Scientist: A histidine on one of the target's helices meets both chains of our antibody Fv. The target is an SHSP domain-containing protein from Acidobacteriota, possibly just one domain of it: MEQKKGTPASEAAASVERVTEPKATIKIEGQEFELDAALAQEDKTLKVVLQPHFASVENANITREVKEGKLTVTIVKRAQHKGAR

The starting design is: VH: QVQLVQSGAEVKKPGASVKVSCRASGYTFTGFYMSWVRQAPGQGLEWMGWIRINNGETDYSQKLQGRVTMTTDTSTNTVYMELRTLQSDDTAVYYCARDYPIFYGGGARLIIAVWGQGTTVTVSS VL: DVVMTQSPLSLPVTLGQPASISCRSSQSLLHSNGYNFLNWFQQGPGQSPRRLIYKASNRYSGVPDRFSGSGSGTDFTLKISRVEAEDVGVYYCMQNLHEPHTFGGGTKVEIK

Predicted starting complex, target first:
Amino acid sequence: MEQKKGTPASEAAASVERVTEPKATIKIEGQEFELDAALAQEDKTLKVVLQPHFASVENANITREVKEGKLTVTIVKRAQHKGAR
Amino acid sequence: QVQLVQSGAEVKKPGASVKVSCRASGYTFTGFYMSWVRQAPGQGLEWMGWIRINNGETDYSQKLQGRVTMTTDTSTNTVYMELRTLQSDDTAVYYCARDYPIFYGGGARLIIAVWGQGTTVTVSS
Amino acid sequence: DVVMTQSPLSLPVTLGQPASISCRSSQSLLHSNGYNFLNWFQQGPGQSPRRLIYKASNRYSGVPDRFSGSGSGTDFTLKISRVEAEDVGVYYCMQNLHEPHTFGGGTKVEIK
């Protein structure tokens, strides 16, 4: 079978957009846990899963990063400061 | 928006089999699991097992090993639970429940999010 | 299998008064990550169970704040600060740390 030398992490991150690992890392409200990657790839599905636990996901900025086939999803609540001054 | 609709009530004799269906509507997500839980009259909830919707992988409670089979039809978003060699103490309401794994440090942690309406199965001699 | 023991089995309560339900597990539900994998469900008369609490103390969205969960390890409590008529039904704890996941026997809350 093919024996592959280590690929630099930066090169793998730049060249690989596909999610190949079965679990994704989710970062939200200072918490970190894993979900099945199939639940984490689309905003609609991810929001259905997370909303009952984290209502803030509805209006959050959601960013995705794939490193060596592992999906990481970072969810940050949007700041709102247009209140009365 | 997510709904789990189960098949209707069944009356069976001891030794027979029952097959209950559970159809999910409102989404076609891979990665979800379906658990089956039953509740005998006047009793608590008993976990029976789960099936992973996208590939049919199953895990059954040890008590029911050999008598239970769970299957899926992903083209119709339907899960089936078949319980064979029925006895009177299998009389219960049978629920399907949507699960998904959340992993904290390597172990699977199924979270029951949505329950079906239940299917009454009566086993009478 | 992890045995989940609830008390009391029946809990008559006056509207507007607090209610407290105990759940004990035969094994610790505290994971090395610091979370307790203990959940609470409510089953109203003639209804399917519905989710209330996960990870011992976290309410699901839409669950009234009169519900609170506490405890760690093997001893857990669900509290209702002021019981309302819609709170009647059977409450179940469930552990999801050890396989198979197991439920408590239930606590029936009813209006006195």
């Amino acid at each position: 079978m093919e024996q592959k030398k280590g690929t630099p992490a930066s090169e793998a991150a730049a060249s690989v957009e596909r999610v190949t690992e079965p679990k994704a890392t989710i970062k939200i409200e200072g918490q970190e846990f894993e979900l099945d990657a199939a639940l984490a790839q689309e905003d609609k599905t991810l929001k259905v899963v997370l909303q009952p636990h984290f209502a803030s996901v509805e209006n959050a900025n959601i960013t995705r990063e794939v490193k060596e086939g592992k999906l990481t999803v970072t969810i940050v609540k949007r700041a709102q400061h247009k209140g009365a001054r | 928006q997510v709904q789990l609709v189960q098949s209707g009530a069944e009356v069976k004799k001891p030794g027979a089999s029952v097959k209950v269906s559970c159809r999910a509507s409102g989404y076609t997500f891979t990665g979800f699991y379906m658990s089956w839980v039953r509740q005998a009259p006047g009793q608590g909830l008993e976990w029976m097992g789960w099936i992973r919707i996208n590939n049919g992988e199953t895990d059954y409670s040890q008590k029911l090993q050999g008598r239970v089979t769970m299957t899926t039809d992903t083209s119709t978003n339907t899960v089936y639970m078949e319980l064979r060699t029925l006895q009177s103490d299998d009389t219960a309401v049978y629920y399907c429940a949507r699960d998904y794994p959340i992993f904290y440090g390597g172990g699977a942690r199924l979270i029951i999010a949505v329950w079906g309406q239940g299917t009454t199965v009566t086993v009478s001699s | 299998d992890v045995v989940m023991t609830q008390s009391p089995l029946s809990l008559p309560v006056t509207l507007g008064q607090p209610a407290s339900i105990s759940c004990r597990s035969s094994q610790s539900l505290l994971h090395s990550n610091g979370y307790n994998f203990l959940n609470w469900f409510q089953q109203g008369p003639g209804q399917s169970p519905r989710r209330l609490i996960y990870k011992a103390s976290n309410r699901y969205s839409g669950v009234p704040d009169r519900f609170s969960g506490s405890g760690s390890g093997t001893d857990f409590t669900l509290k209702i600060s002021r019981v309302e008529a819609e709170d009647v039904g059977v409450y179940y704890c469930m552990q999801n740390l050890h396989e198979p996941h197991t439920f408590g026997g239930g606590t029936k809350v009813e209006i006195k």

Where does that histidine fit in?

Colleague: It is His53, beside Pro52 and near a hydrophobic patch of Phe33, Leu35, Leu39 and Val49. Binder residues are marked VH or VL and numbered sequentially along each chain; unmarked residues are the target's. Every structure and binding outcome here is predicted, not measured.

Scientist: Is binding lost with VH Tyr104→Trp?

Colleague: No, a gain is predicted. This CDR-H3 side chain still rests on Phe33 and now reaches His53, as does VH Ile102. The larger indole probably covers the aromatic surface better. The mutation is kept.

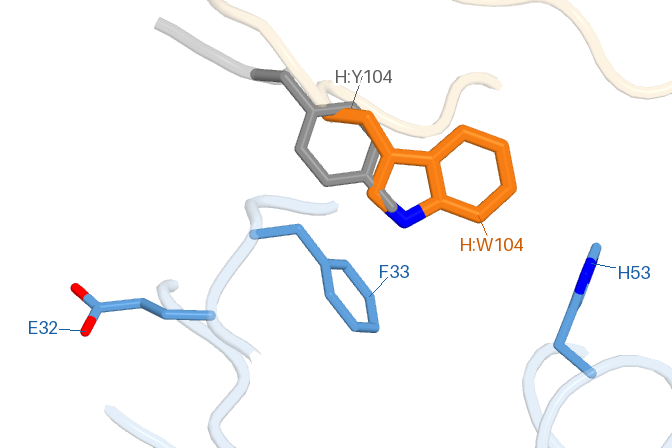
VH Tyr104→Trp, with the old side chain gray, the new one orange, and target Glu32, Phe33 and His53 blue. Throughout, dashed lines are the polar contacts of just the one model drawn; the discussion ignores those that don't recur across predictions.

Scientist: Is VH Asn54→Thr + VH Ile111→Glu + VH Ala113→Asp likely to hurt the interaction?

Colleague: No, it is predicted to help. In CDR-H3, VH Ile111 only grazes His53 by now, whereas glutamate lies against it. The other mutated positions make no lasting contact. VH Trp104 gains Phe54, and VL Tyr54 takes over hydrogen bonding to His53 from VH Tyr100. A carboxylate plausibly suits histidine, but no mutation can be credited alone. All three carry forward.

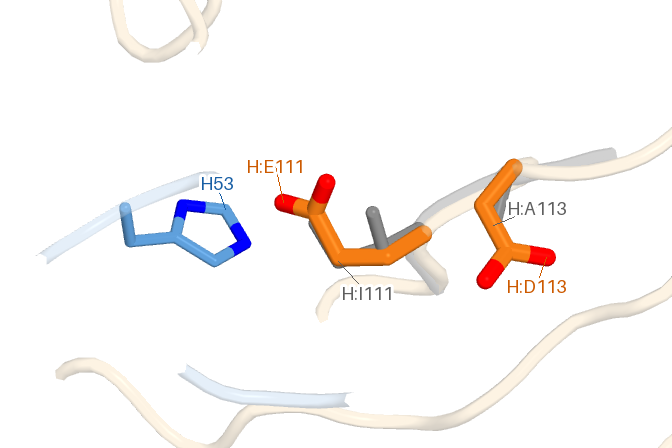
VH Ile111→Glu + VH Ala113→Asp, shown with target His53.

Scientist: So if I introduce VH Thr30→Asn + VH Pro101→Ala, does binding go down?

Colleague: No, predicted binding goes up. VH Asn30 in CDR-H1 brushes Ala38 and Leu39, where threonine has no stable contact. VH Ala101 in CDR-H3 keeps proline's light touch on Leu35 and extends it to Asp36 and Leu39. VL Tyr54 loses its hydrogen bond to His53. Such faint contacts hardly explain the gain, but this becomes the best design so far.

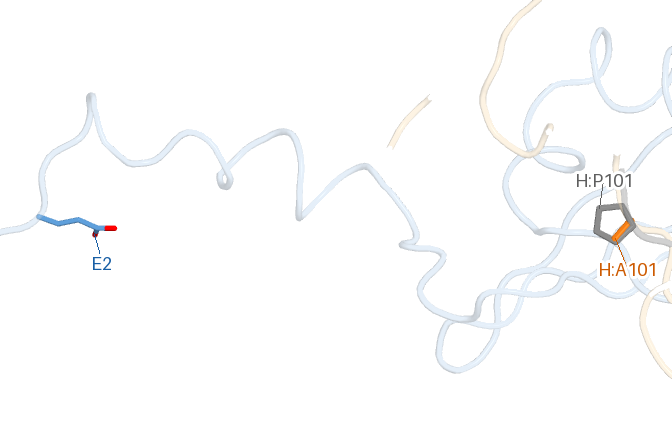
VH Pro101→Ala, shown with target Glu2.

Scientist: How does VH Ile102→Phe + VL His98→Gln alter recognition?

Colleague: Modelled recognition worsens sharply. The CDR-H3 isoleucine sits against Phe33, Leu35 and His53; phenylalanine adds Val49 and Leu50, though it may crowd the site. VL position 98, in CDR-L3, engages nothing on the target either way. Neither mutation is kept.

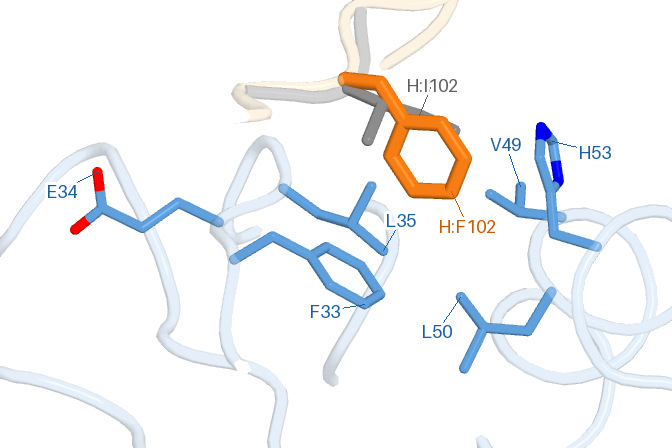
VH Ile102→Phe among target Phe33, Leu35, Val49, Leu50 and His53.

Scientist: Is the VH Tyr100→Ile variant worse at binding than the best design so far?

Colleague: Yes, it is predicted to be far worse, and is dropped. This CDR-H3 tyrosine lies against Leu39 and Val49 and hydrogen bonds to the Val49 backbone. Isoleucine keeps only the Val49 packing, probably because it lacks both the reach and the hydroxyl.

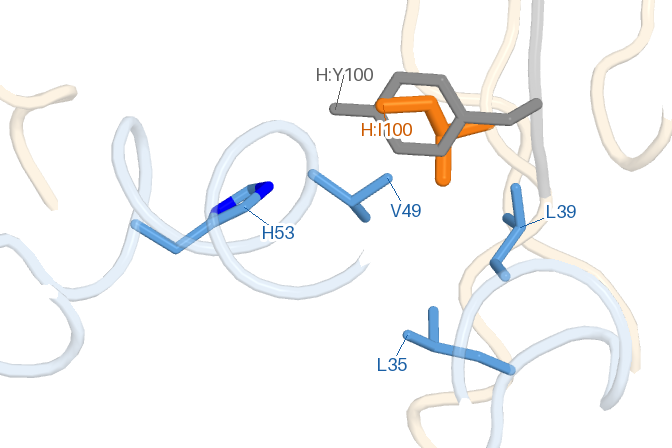
VH Tyr100→Ile, shown with target Leu35, Leu39, Val49 and His53.

Scientist: Is binding lost with VH Ile53→Phe?

Colleague: No, predicted binding is about the same. Neither side chain at this CDR-H2 position holds a target contact, which may explain the tolerance. VL Tyr54 gains a hydrogen bond to the His53 backbone, but with no clear benefit, isoleucine stays.

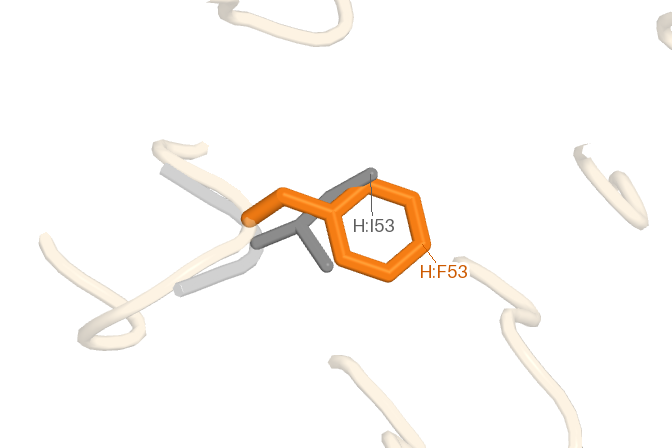
VH Ile53→Phe, with no target residue close enough to draw.

Scientist: Would VH Tyr100→Ile + VH Gly107→Ser hurt the interaction?

Colleague: Yes, it is expected to hurt badly. The Leu39 contact and the Val49 backbone bond disappear again, and VH Phe32 leaves Thr45. Serine in CDR-H3, like the glycine it replaces, offers no steady contact to compensate. Both mutations are discarded.

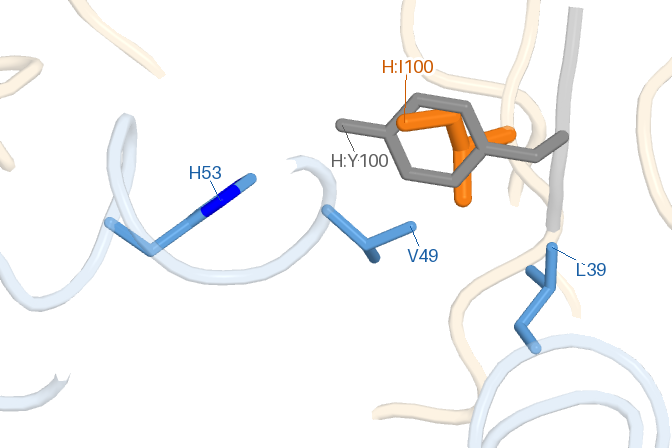
VH Tyr100→Ile, shown with target Leu39, Val49 and His53.

Scientist: If I introduce VH Phe103→Tyr + VH Trp104→Tyr + VH Glu111→Pro, does binding go down?

Colleague: Yes, computed binding drops steeply. In CDR-H3, VH Tyr103 keeps the backbone hydrogen bond with Glu34 but loses the packing against Lys23, Glu34 and Leu35. VH Tyr104 keeps Phe33, trading His53 and Phe54 for a hydrogen bond to Gln31. Proline cannot make the His53 hydrogen bond that VH Glu111 has in the best design so far. The pose also shifts, bringing VH Arg52 near the similarly charged Lys23. The blame cannot be divided, and nothing carries forward.

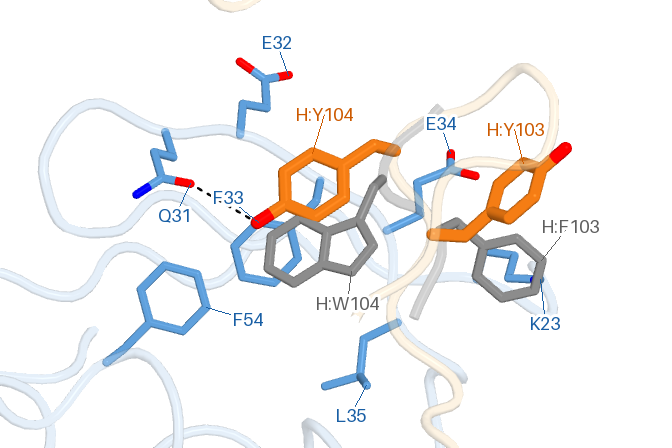
VH Phe103→Tyr + VH Trp104→Tyr, shown with target Lys23, Gln31, Phe33, Glu34, Leu35 and Phe54.

Scientist: What does VH Ile102→Phe + VL Phe37→Tyr do to recognition?

Colleague: It worsens greatly in the prediction, so neither stays. The phenylalanine adds Leu50 to isoleucine's contacts, but VH Trp104 loses His53, suggesting that the ring disturbs its neighbour. VL position 37, in CDR-L1, has no stable target contact before or after.

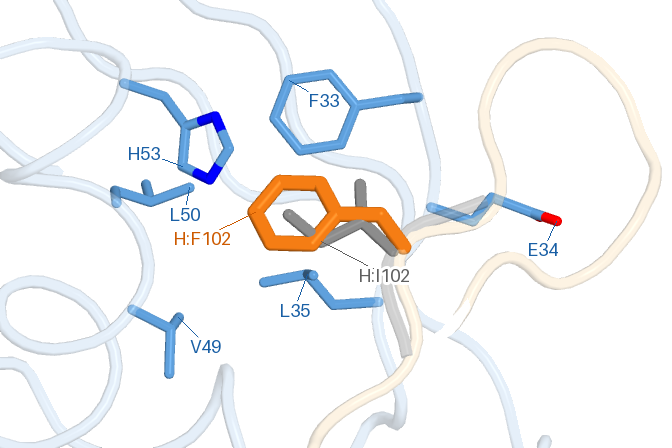
VH Ile102→Phe, shown with target Phe33, Leu35, Leu50 and His53.

Scientist: Does the VH Tyr100→Ile + VH Arg109→Ile variant bind worse than the best design so far?

Colleague: Yes, much worse, as modelled. VH Ile100 again retains only the Val49 packing, while VH position 109 in CDR-H3 holds no contact either way. VH Phe32 loses Thr45, and VH Trp104 loses His53 and Phe54. A new hydrogen bond from VH Thr54 to Asp36 apparently cannot offset this, and the variant is set aside.

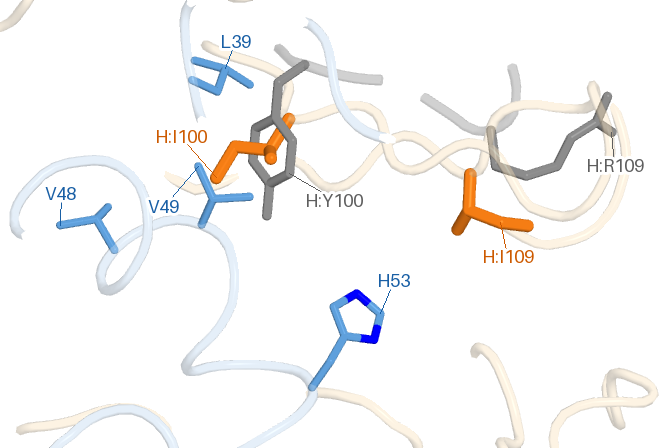
VH Tyr100→Ile + VH Arg109→Ile, shown with target Leu39, Val48, Val49 and His53.

Scientist: Is binding lost with VH Ile102→Phe + VH Arg109→Ile + VL Phe37→Tyr?

Colleague: Yes, predicted binding declines. VH Phe102 adds Val49 and Leu50, and the other mutated positions remain unengaged. VH Tyr100 loses Leu39, and VH Trp104 loses His53 and Phe54. New hydrogen bonds from VL Tyr35 to Gln31 and from VL Tyr54 to the Pro52 backbone may soften the loss, but the variant is not kept.

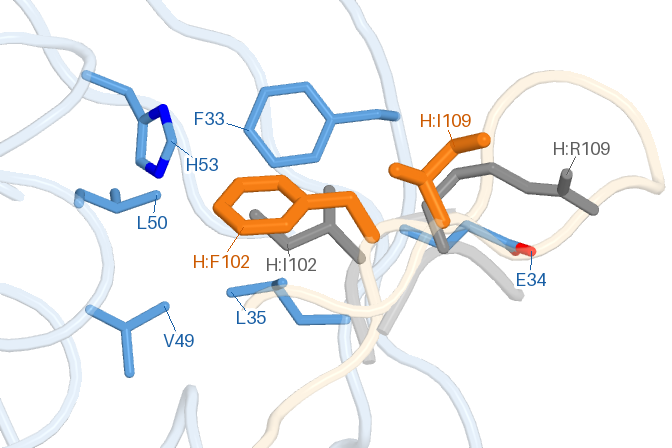
VH Ile102→Phe + VH Arg109→Ile, shown with target Phe33, Leu35, Val49, Leu50 and His53.

Scientist: Is VH Gly31→Lys + VH Ile102→Leu + VL Tyr60→Val likely to hurt?

Colleague: Yes, a large loss is predicted. In CDR-H1, glycine skims Asp36, Ala38 and Leu39, whereas lysine presses on Ala38 and forms a salt bridge with Glu42. However, VH Leu102 misses Leu35, and VL Val60 in CDR-L2 merely grazes Pro52, where tyrosine covers Pro52 and His53. Neighbouring CDR-H3 aromatics also shed contacts. The lost packing probably outweighs the salt bridge, and all three are dropped.

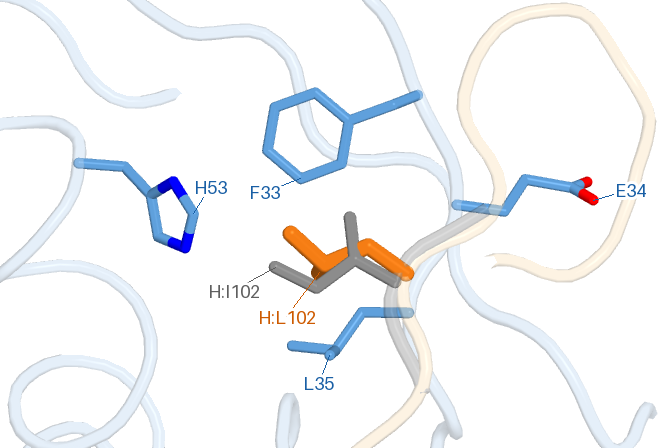
VH Ile102→Leu, shown with target Phe33, Glu34, Leu35 and His53.

Scientist: So with VH Ile102→Phe alone, does binding go down?

Colleague: Yes, predicted binding falls sharply, so this mutation is harmful by itself. It adds Val49 and Leu50 while VH Trp104 loses His53. Touching more residues need not mean fitting better. Isoleucine's compact, branched shape seems to suit this spot, and it stays.

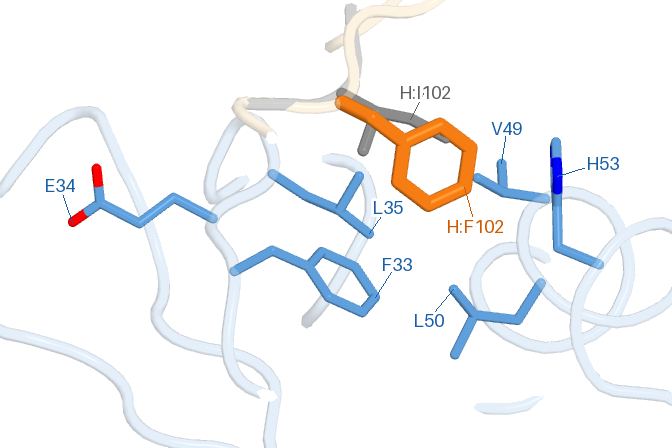
VH Ile102→Phe beside target Phe33, Leu35, Val49, Leu50 and His53.

Scientist: How does VH Trp104→Tyr + VL Tyr60→Val change recognition?

Colleague: Computed recognition is far poorer. VH Tyr104 holds none of tryptophan's contacts with Phe33, His53 and Phe54, and VL Val60 keeps Pro52 but not His53. VH Tyr100 also loses Leu39, and VL Arg51 loses Pro52. Shrinking both side chains probably leaves the His53 region poorly covered. Neither is retained.

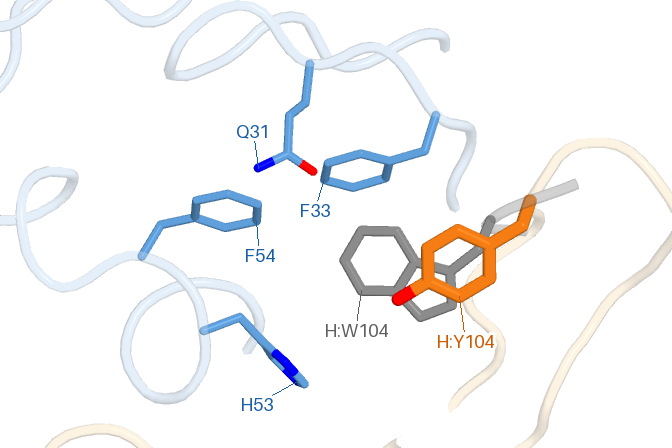
VH Trp104→Tyr, shown with target Gln31, Phe33, His53 and Phe54.

Scientist: Is the VH Asn30→Gly + VH Gly31→Glu + VH Glu111→Asp variant worse than the best design so far?

Colleague: Yes, its predicted binding is far worse, and it is discarded. VH Gly30 gives up the light touch on Ala38 and Leu39. VH Glu31 exchanges glycine's faint contacts for packing and a hydrogen bond with Thr45. The shorter VH Asp111 still hydrogen bonds to His53 but no longer lies against it. These modest changes do not clearly explain so large a drop.

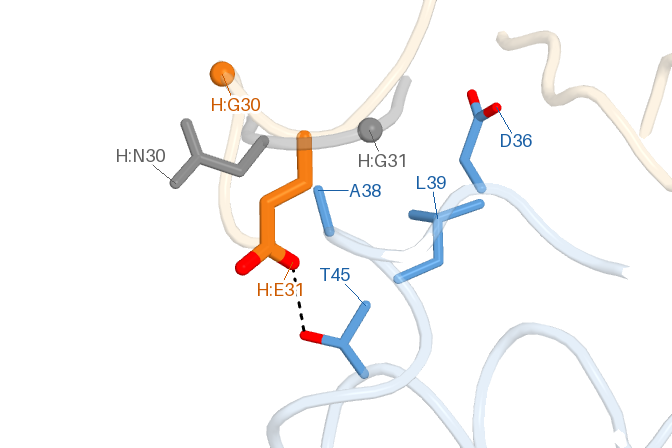
VH Asn30→Gly + VH Gly31→Glu, shown with target Asp36, Ala38, Leu39 and Thr45.

Scientist: Is binding lost with VH Gly106→Lys?

Colleague: Yes, a steep decline is predicted, so glycine stays. Neither residue contacts the target steadily. VH Tyr100 loses Leu39 while gaining a hydrogen bond to His53, and VL Ser61 loses its packing against Gln51. Glycine may permit a CDR-H3 backbone shape that lysine disfavors, though the contacts cannot establish that.

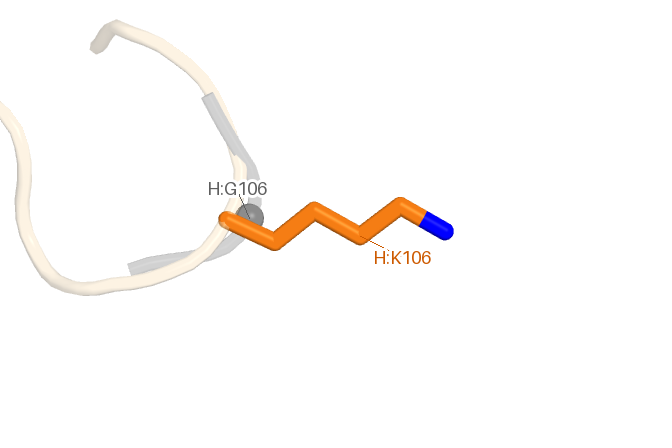
VH Gly106→Lys, with no target residue near enough to draw.

Scientist: Which design is best overall?

Colleague: The one carrying VH Thr30→Asn + VH Asn54→Thr + VH Pro101→Ala + VH Tyr104→Trp + VH Ile111→Glu + VH Ala113→Asp. It is predicted to bind far better than the start, with a confidently modelled interface: VH: QVQLVQSGAEVKKPGASVKVSCRASGYTFNGFYMSWVRQAPGQGLEWMGWIRITNGETDYSQKLQGRVTMTTDTSTNTVYMELRTLQSDDTAVYYCARDYAIFWGGGARLEIDVWGQGTTVTVSS VL: DVVMTQSPLSLPVTLGQPASISCRSSQSLLHSNGYNFLNWFQQGPGQSPRRLIYKASNRYSGVPDRFSGSGSGTDFTLKISRVEAEDVGVYYCMQNLHEPHTFGGGTKVEIK

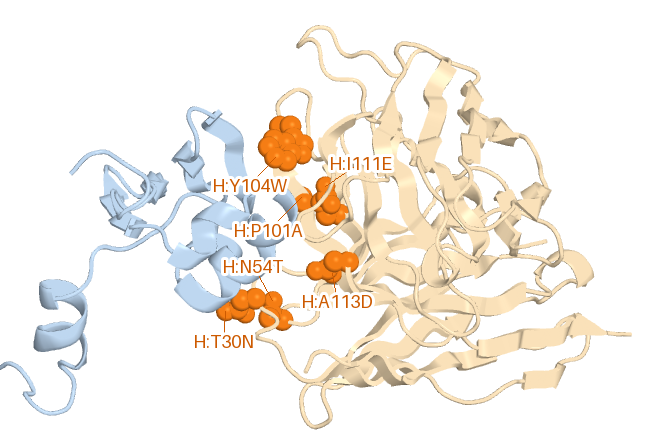
The final complex, with the target pale blue, the binder pale orange, and side chains that differ from the start as orange spheres.

Scientist: What does this target want from a binder?

Colleague: The predictions favor a closely fitted CDR-H3. That means an aromatic with a hydroxyl, VH Tyr100, for Leu39 and Val49; a compact hydrophobe, VH Ile102, against Phe33, Leu35 and His53; and VH Phe103 along the Glu34 strand. A broad ring, VH Trp104, spans Phe33, His53 and Phe54. VH Glu111 gives His53 a polar partner, though its contribution is never isolated.

Around that loop, VH Phe32 covers Leu39, Thr45 and Val49, and the positive VH Arg52 pairs with Asp36. VL Arg51, VL Tyr54 and VL Tyr60 surround Pro52 and His53, while VL Ser61 hydrogen bonds to the nearby target backbone.

The predictions argue against isoleucine at VH 100, phenylalanine at VH 102 and lysine at VH 106, each costly alone. They also disfavor combinations that shrink the aromatics around His53, even when new polar contacts appear elsewhere.